# Mutants of a minibinder against a C1q domain

The target is a C1q domain-containing protein from Cyprinodon variegatus, possibly a single domain of it: TVDPLSACSGELKLAFSAAFSQNGAFGPFDTEVTLKFSEIFSNIGTAYNPSTGIFTAPVRGTYYFRLTVLELRANHTVGVYLYHNSDLILGAFQHSDGLHESTSNAAVLQLEQGDEVFMNLGTGFSLYNDGNNYCTFSGFLLFSM

The starting design is a 64-residue, three-helix minibinder: QKLTEEQREELIEILEDLKEAAEENNSPKYKRAEKRFQEFVKESGNLDEIESIVLEVYEESASN

Backbone model:
Amino acid sequence: TVDPLSACSGELKLAFSAAFSQNGAFGPFDTEVTLKFSEIFSNIGTAYNPSTGIFTAPVRGTYYFRLTVLELRANHTVGVYLYHNSDLILGAFQHSDGLHESTSNAAVLQLEQGDEVFMNLGTGFSLYNDGNNYCTFSGFLLFSM
Amino acid sequence: QKLTEEQREELIEILEDLKEAAEENNSPKYKRAEKRFQEFVKESGNLDEIESIVLEVYEESASN
Repeated sequence: TVDPLSACSGELKLAFSAAFSQNGAFGPFDTEVTLKFSEIFSNIGTAYNPSTGIFTAPVRGTYYFRLTVLELRANHTVGVYLYHNSDLILGAFQHSDGLHESTSNAAVLQLEQGDEVFMNLGTGFSLYNDGNNYCTFSGFLLFSM
Repeated sequence: QKLTEEQREELIEILEDLKEAAEENNSPKYKRAEKRFQEFVKESGNLDEIESIVLEVYEESASN
């Protein structure tokens, strides 16, 4: 069978961009919760699964990921972690003073085929969303290896 | 705040080191470049400009 990721050119394109779709306050919870970014803006190569919230690398390579989250309720804190498989890579945290302020982070990661990347809401943290897509998760393949 | 010219040059060097290390199969160099990228993001804080440069370095090269 022909591998659809390699069928049209010598250049592989993998990218996704999605927003968190649940409206209102989300969290806090007494355990970490994997965030599902189900408002899909793009999912080229279909490597992001909005039902699980997991990006799965279809090829070995270097990938870029970016995340943005927000809490706007005063005296609440947003806090998320980015994972590569079982490894915590980075986080983004912001204590809210009641204004529309977001926190973002980005990473480049070497992934093997089948490796998973996802975001968890940290224990005791929360986020806020509405129809303005404040909380986003995106990424793309920089180069295959 | 926009990246200074020195910051733009440093970011480009980090991205070139990533690709060079991958081509050489040099895992320690690759991991060092990954760490440098992460610290650059933390220290500069201008993710929009960082992402724009990442795209220019790799997508322009890939589309030639």

The site lies mainly on the target's strands. Binder helices 2 and 3 cover target Tyr64, Arg66 and the stretch from Ser104 to Gln110. Helix 3 continues over target Phe140 to Phe143, and helix 1 meets target Phe143 and Met145. All structures and binding outcomes here are computed, not measured. Mutations always refer to the binder, and each is made on the running best, initially the starting design.

## Helices 2 and 3 on the target strands

With Tyr30Phe in place in helix 2, the binder is predicted to match the running best. The tyrosine hydrogen bonds to target Thr62 and rests against Gln110 and Met145. Phenylalanine, lacking the hydroxyl, packs on target Thr62, Leu109 and Gln110, which suggests that the hydrogen bond is dispensable. The starting design is retained.

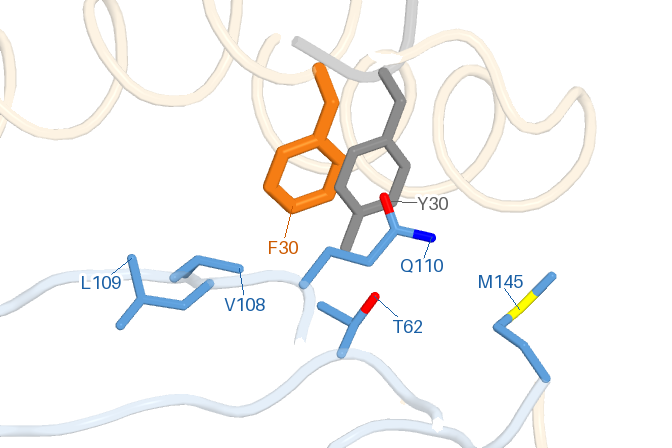
Tyr30Phe beside target Thr62, Leu109, Gln110 and Met145, with the old side chain gray, the new one orange and target residues blue. Each close-up shows one of several predicted models, with close polar atoms joined by dashes; the description keeps to bonds found in a majority of the models.

The Leu47Asn variant, in helix 3, is expected to bind about as well as the running best. Leucine lies on target Arg66, Ser104, Asn105 and Ala106. Asparagine loses Ala106 but adds a hydrogen bond from its backbone to Arg66. This largely polar patch seems to accept either side chain, and leucine stays.

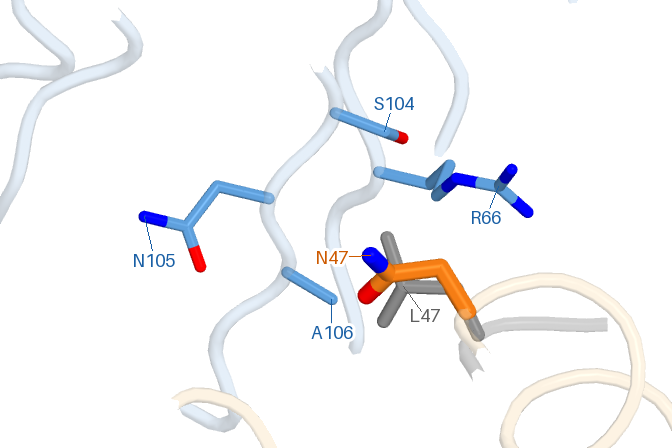
Leu47Asn with target Arg66, Ser104, Asn105 and Ala106.

Under Tyr58Val, also in helix 3, predicted binding is worse. Tyrosine spans target Leu142 and Phe143, whereas valine reaches only Leu142. Binder Ala22 also loses contact with target Phe143. Valine is probably too short to cover this hydrophobic surface.

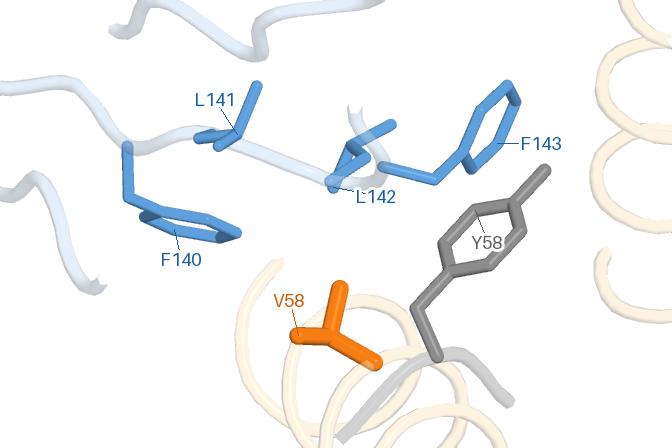
Tyr58Val with target Phe140, Leu141, Leu142 and Phe143.

Following Lys19Val + Gln38Tyr + Glu51Gln, one mutation in each helix, predicted affinity falls sharply. In the running best, binder Lys19 touches target Phe143, Gln38 hydrogen bonds to target Asn105 and the Ala106 backbone, and Glu51 pairs with target Arg66 and hydrogen bonds to Tyr64. The mutant cannot be placed reliably on the target. Neutralizing Glu51 is a plausible cause, but the mutations are not separated.

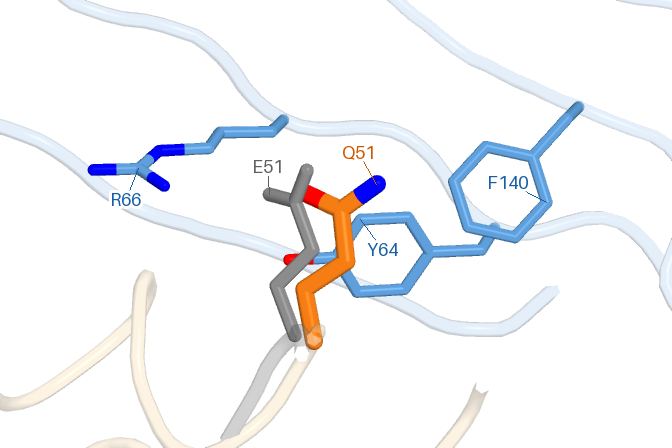
Glu51Gln near target Tyr64, Arg66 and Phe140, with the variant laid onto the earlier design's pose.

With Tyr30Arg in place, the binder is expected to perform like the running best. The pose shifts, and arginine keeps only the contact with target Gln110, giving up Thr62 and Met145. New contacts elsewhere, including a hydrogen bond from binder Asn25 to target Arg60, may compensate. A ring does not appear essential here, though tyrosine is kept.

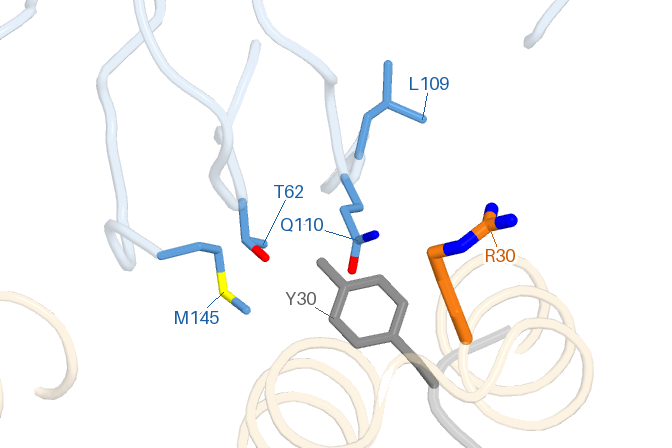
Tyr30Arg with target Thr62, Leu109, Gln110 and Met145.

The Asp48Leu variant is predicted to bind less avidly than the running best. On helix 3, the aspartate forms a salt bridge with target Arg66, while leucine makes no lasting contact with the target. The arginine apparently favors an acidic partner here, even with binder Glu51 still beside it.

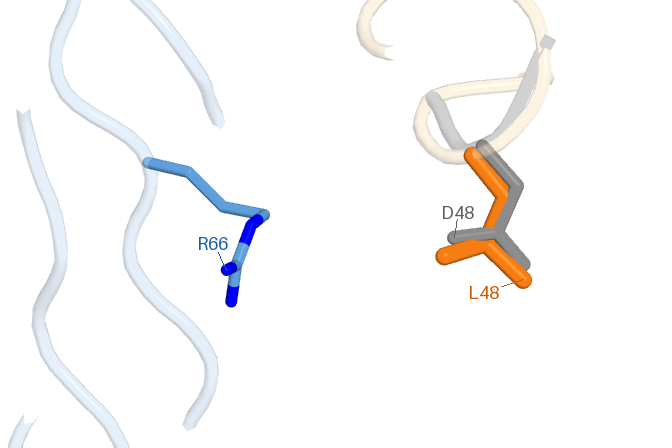
Asp48Leu with target Arg66.

Under Phe37Leu, predicted binding is far worse. The phenylalanine projects from helix 2 onto target Tyr64, Ala107 and Val108, and with leucine no dependable binding arrangement emerges. Since both residues are hydrophobic, the size and flat shape of the ring are probably what this patch requires.

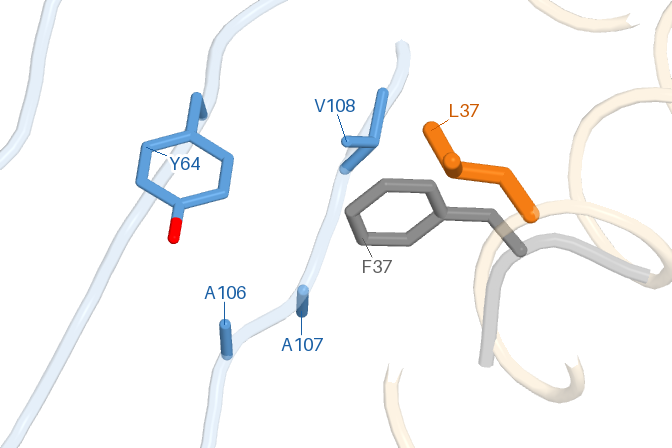
Phe37Leu with target Tyr64, Ala106, Ala107 and Val108.

## Contacts around target Phe143 and Gln110

Following Tyr58Phe, predicted affinity increases relative to the running best. Both rings pack on target Leu142 and Phe143, so the contacts do not explain the gain directly. The hydroxyl has no hydrogen-bonding partner on the target, and removing it may suit the nonpolar surface. The bond from binder Gln38 to target Asn105 is lost and appears expendable. This mutant becomes the running best.

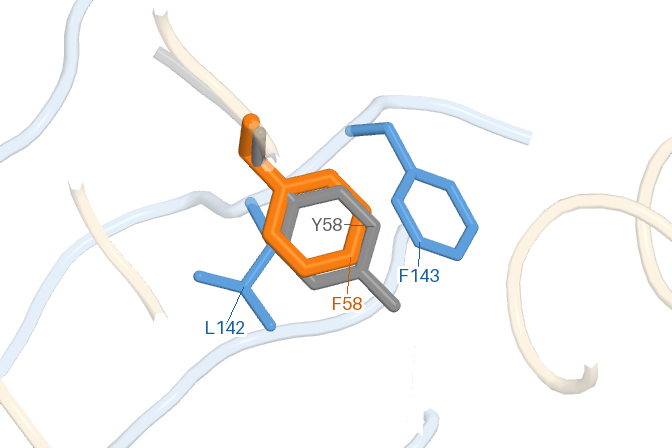
Tyr58Phe with target Leu142 and Phe143.

With Glu34Gln in place in helix 2, the binder is predicted to outperform the running best. Glutamate hydrogen bonds to the backbone of target Gln110, whereas glutamine bonds to that of Val108, and binder Leu18 now packs on Val108 as well. A neutral amide, able to both donate and accept hydrogen bonds, may fit this strand better than a carboxylate. Gln34 is carried forward with Phe58.

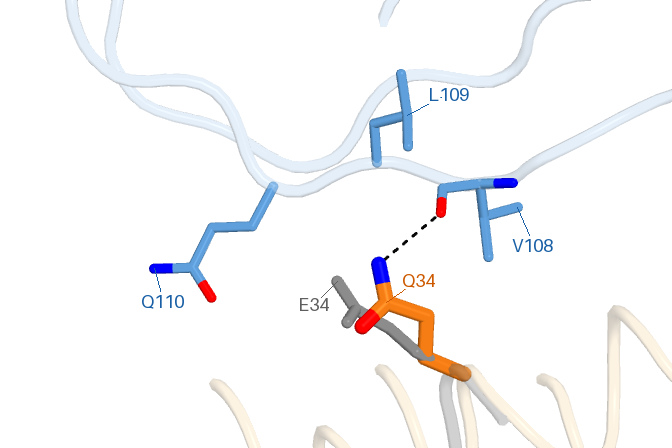
Glu34Gln with target Val108, Leu109 and Gln110.

The Tyr30Trp variant is expected to bind less avidly than the running best. Tryptophan trades the hydrogen bond to target Thr62 for packing across Thr62, Val108, Leu109 and Gln110, but binder Phe37 loses its contact with target Tyr64, and Glu51 its hydrogen bond to that residue. Because phenylalanine and arginine were tolerated, the likelier problem is the broad indole disturbing the center of the interface.

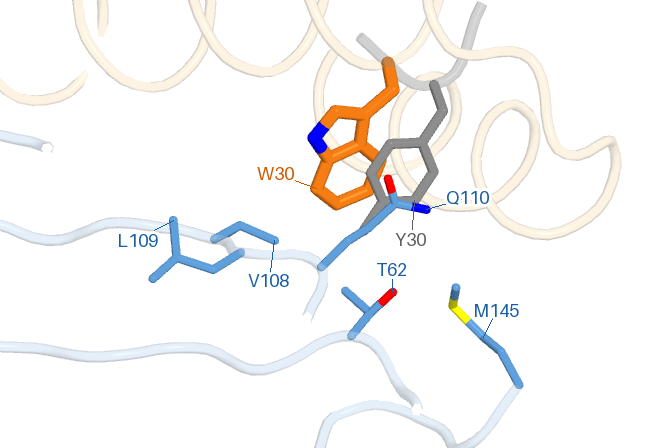
Tyr30Trp with target Thr62, Val108, Leu109, Gln110 and Met145.

## Helix 1 and the target loops

Under Ala22Leu, in helix 1, predicted binding is far worse. Alanine sits against target Phe143 and Met145, but leucine lands on Thr62 and Gln110 in a shifted pose. Binder Lys19 leaves target Phe143, and Tyr30 loses its bond to target Thr62. With these neighbors, the larger side chain seems to displace the binder.

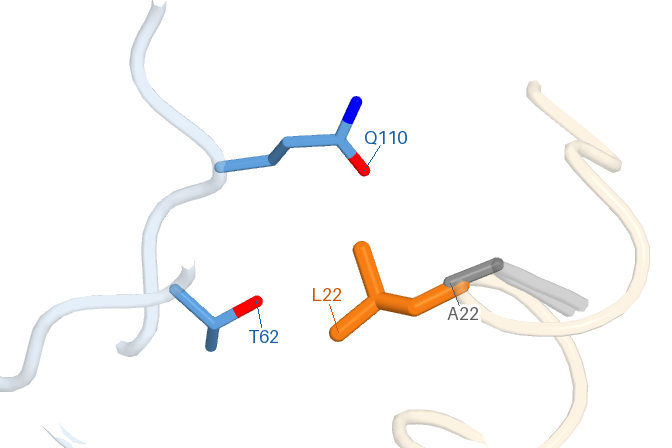
Ala22Leu with target Thr62 and Gln110, with the old binder laid onto the new pose.

Following Lys19Arg + Ala22Leu + Phe58Lys, predicted affinity increases, and the mutant becomes the running best. The pose shifts here too. Binder Leu22 keeps the contacts alanine had with target Phe143 and Met145, adds Arg60, Gly61, Gln110 and Ser144, and hydrogen bonds through its backbone to Arg60. Binder Arg19, like the lysine before it, lies on target Phe143. Binder Lys58 gives up that ring, packs on target Phe140 and Leu142, and hydrogen bonds to the Leu141 backbone.

Binder Asn25 also gains a bond to target Arg60, while Gln34 loses its bond to target Val108. Since Ala22Leu alone is unfavorable, one or both accompanying mutations presumably let the leucine settle, but their contributions cannot be separated.

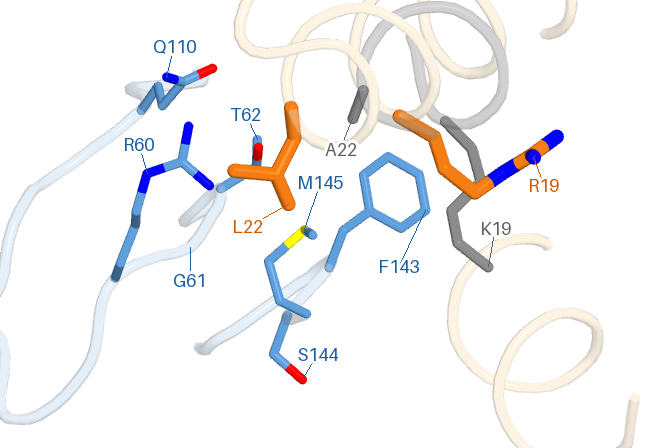
Ala22Leu and Lys19Arg with target Arg60, Gly61, Gln110, Phe143, Ser144 and Met145.

With Leu22Trp in place, the binder is predicted to fall far short of the running best. Tryptophan touches the same target residues as leucine, but the backbone hydrogen bond to target Arg60 disappears. The contacts explain so large a drop only partly, and the indole may be too bulky for this niche.

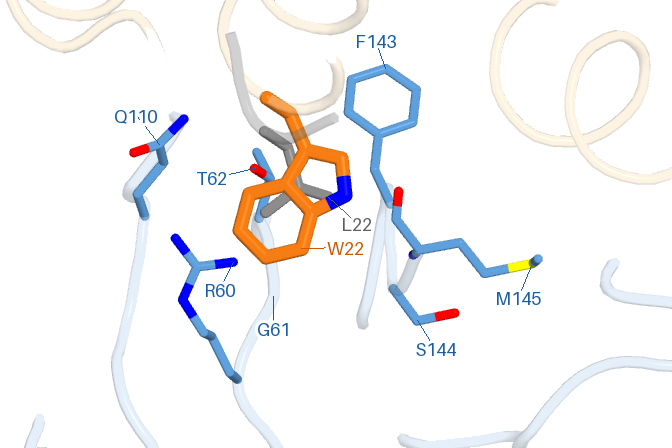
Leu22Trp with target Arg60, Gly61, Gln110, Phe143, Ser144 and Met145.

The Asn25His variant, in the loop after helix 1, is predicted to bind about as well as the running best. Histidine preserves the hydrogen bond to target Arg60 and also packs against it, with no evident benefit. Either polar residue seems adequate, and asparagine stays.

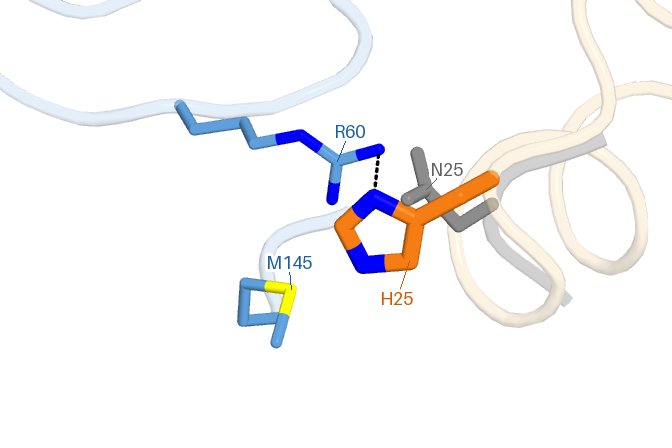
Asn25His with target Arg60 and Met145.

## Positions across the helices

Under Leu18Ala + Ala21Leu + Glu51Lys, predicted binding is far worse, and the model finds no convincing complex. In helix 1 of the running best, Leu18 packs on target Val108 and Ala21 only grazes target Gln110. Lysine at position 51 replaces the salt-bridge partner of target Arg66 with a like charge. Repulsion is a reasonable inference, although lost packing or crowding in helix 1 could also contribute.

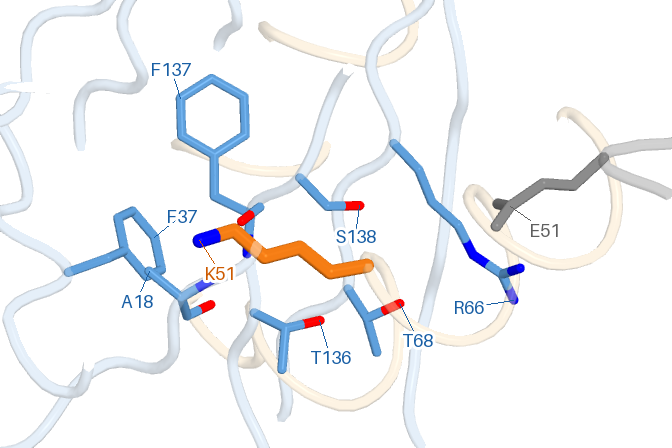
Glu51Lys near target Arg66, Thr68 and Ser138, with the variant laid onto the earlier design's pose.

Following Leu15Glu + Leu22Phe + Phe37Leu, predicted affinity drops steeply, and the binder's position is left uncertain. The mutant puts a charge in helix 1 where Leu15 skims target Leu142 and Phe143, enlarges residue 22 beside target Arg60, and removes the ring from target Tyr64. Phe37Leu alone was very damaging in the starting design and may suffice here, so the other mutations cannot be judged.

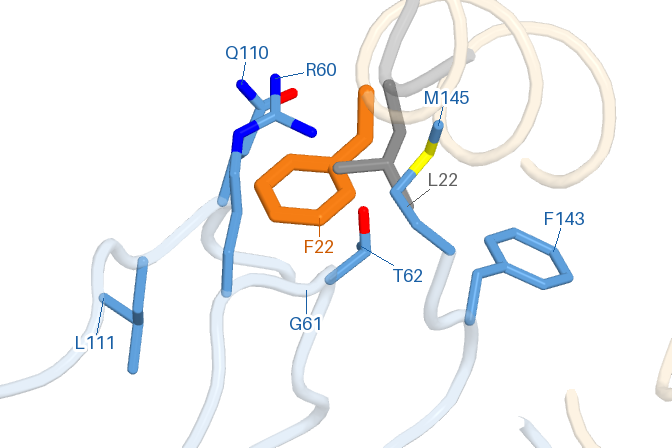
Leu22Phe near target Arg60, Gly61, Gln110, Phe143 and Met145, with the variant laid onto the earlier design's pose.

## What the target asks of a binder

The best design overall carries Lys19Arg + Ala22Leu + Glu34Gln + Tyr58Lys, with position 58 reached by way of phenylalanine. It has a confidently modelled interface and is predicted to bind far better than the starting design.

Its sequence is: QKLTEEQREELIEILEDLREALEENNSPKYKRAQKRFQEFVKESGNLDEIESIVLEVKEESASN

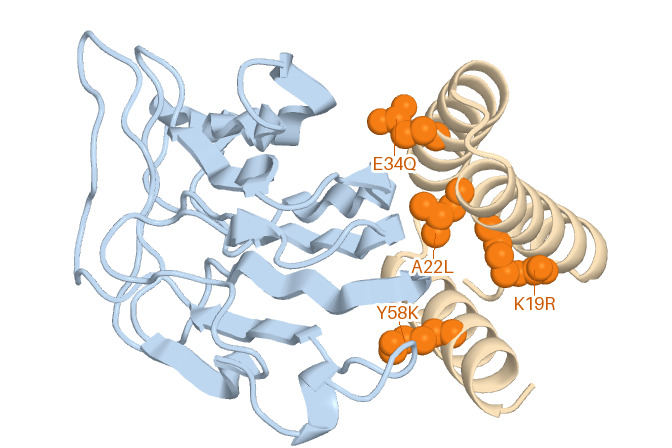
The final complex, with the target pale blue, the binder pale orange and side chains that differ from the start as orange spheres.

At the center, the predictions favor phenylalanine at binder position 37, over target Tyr64 and Ala106 to Val108, and acidic residues facing target Arg66. The evidence is direct for binder Asp48 and only suggestive for Glu51, which was never changed alone. Glutamine is preferred to glutamate at position 34, although its hydrogen bond does not persist in the final pose.

Toward target Leu142 and Phe143, the predictions favor a side chain with reach at binder position 58: phenylalanine, or lysine in the company of Arg19 and Leu22. Leucine at position 22 fills the niche between target Arg60 and Met145, but is favored only in that combination. Binder positions 25, 30 and 47 are more permissive, accepting histidine, phenylalanine or arginine, and asparagine, respectively.

The changes predicted to weaken binding, and so best avoided, are tryptophan at binder position 22 or 30, leucine at 37 or 48, valine at 58, and leucine at 22 introduced alone.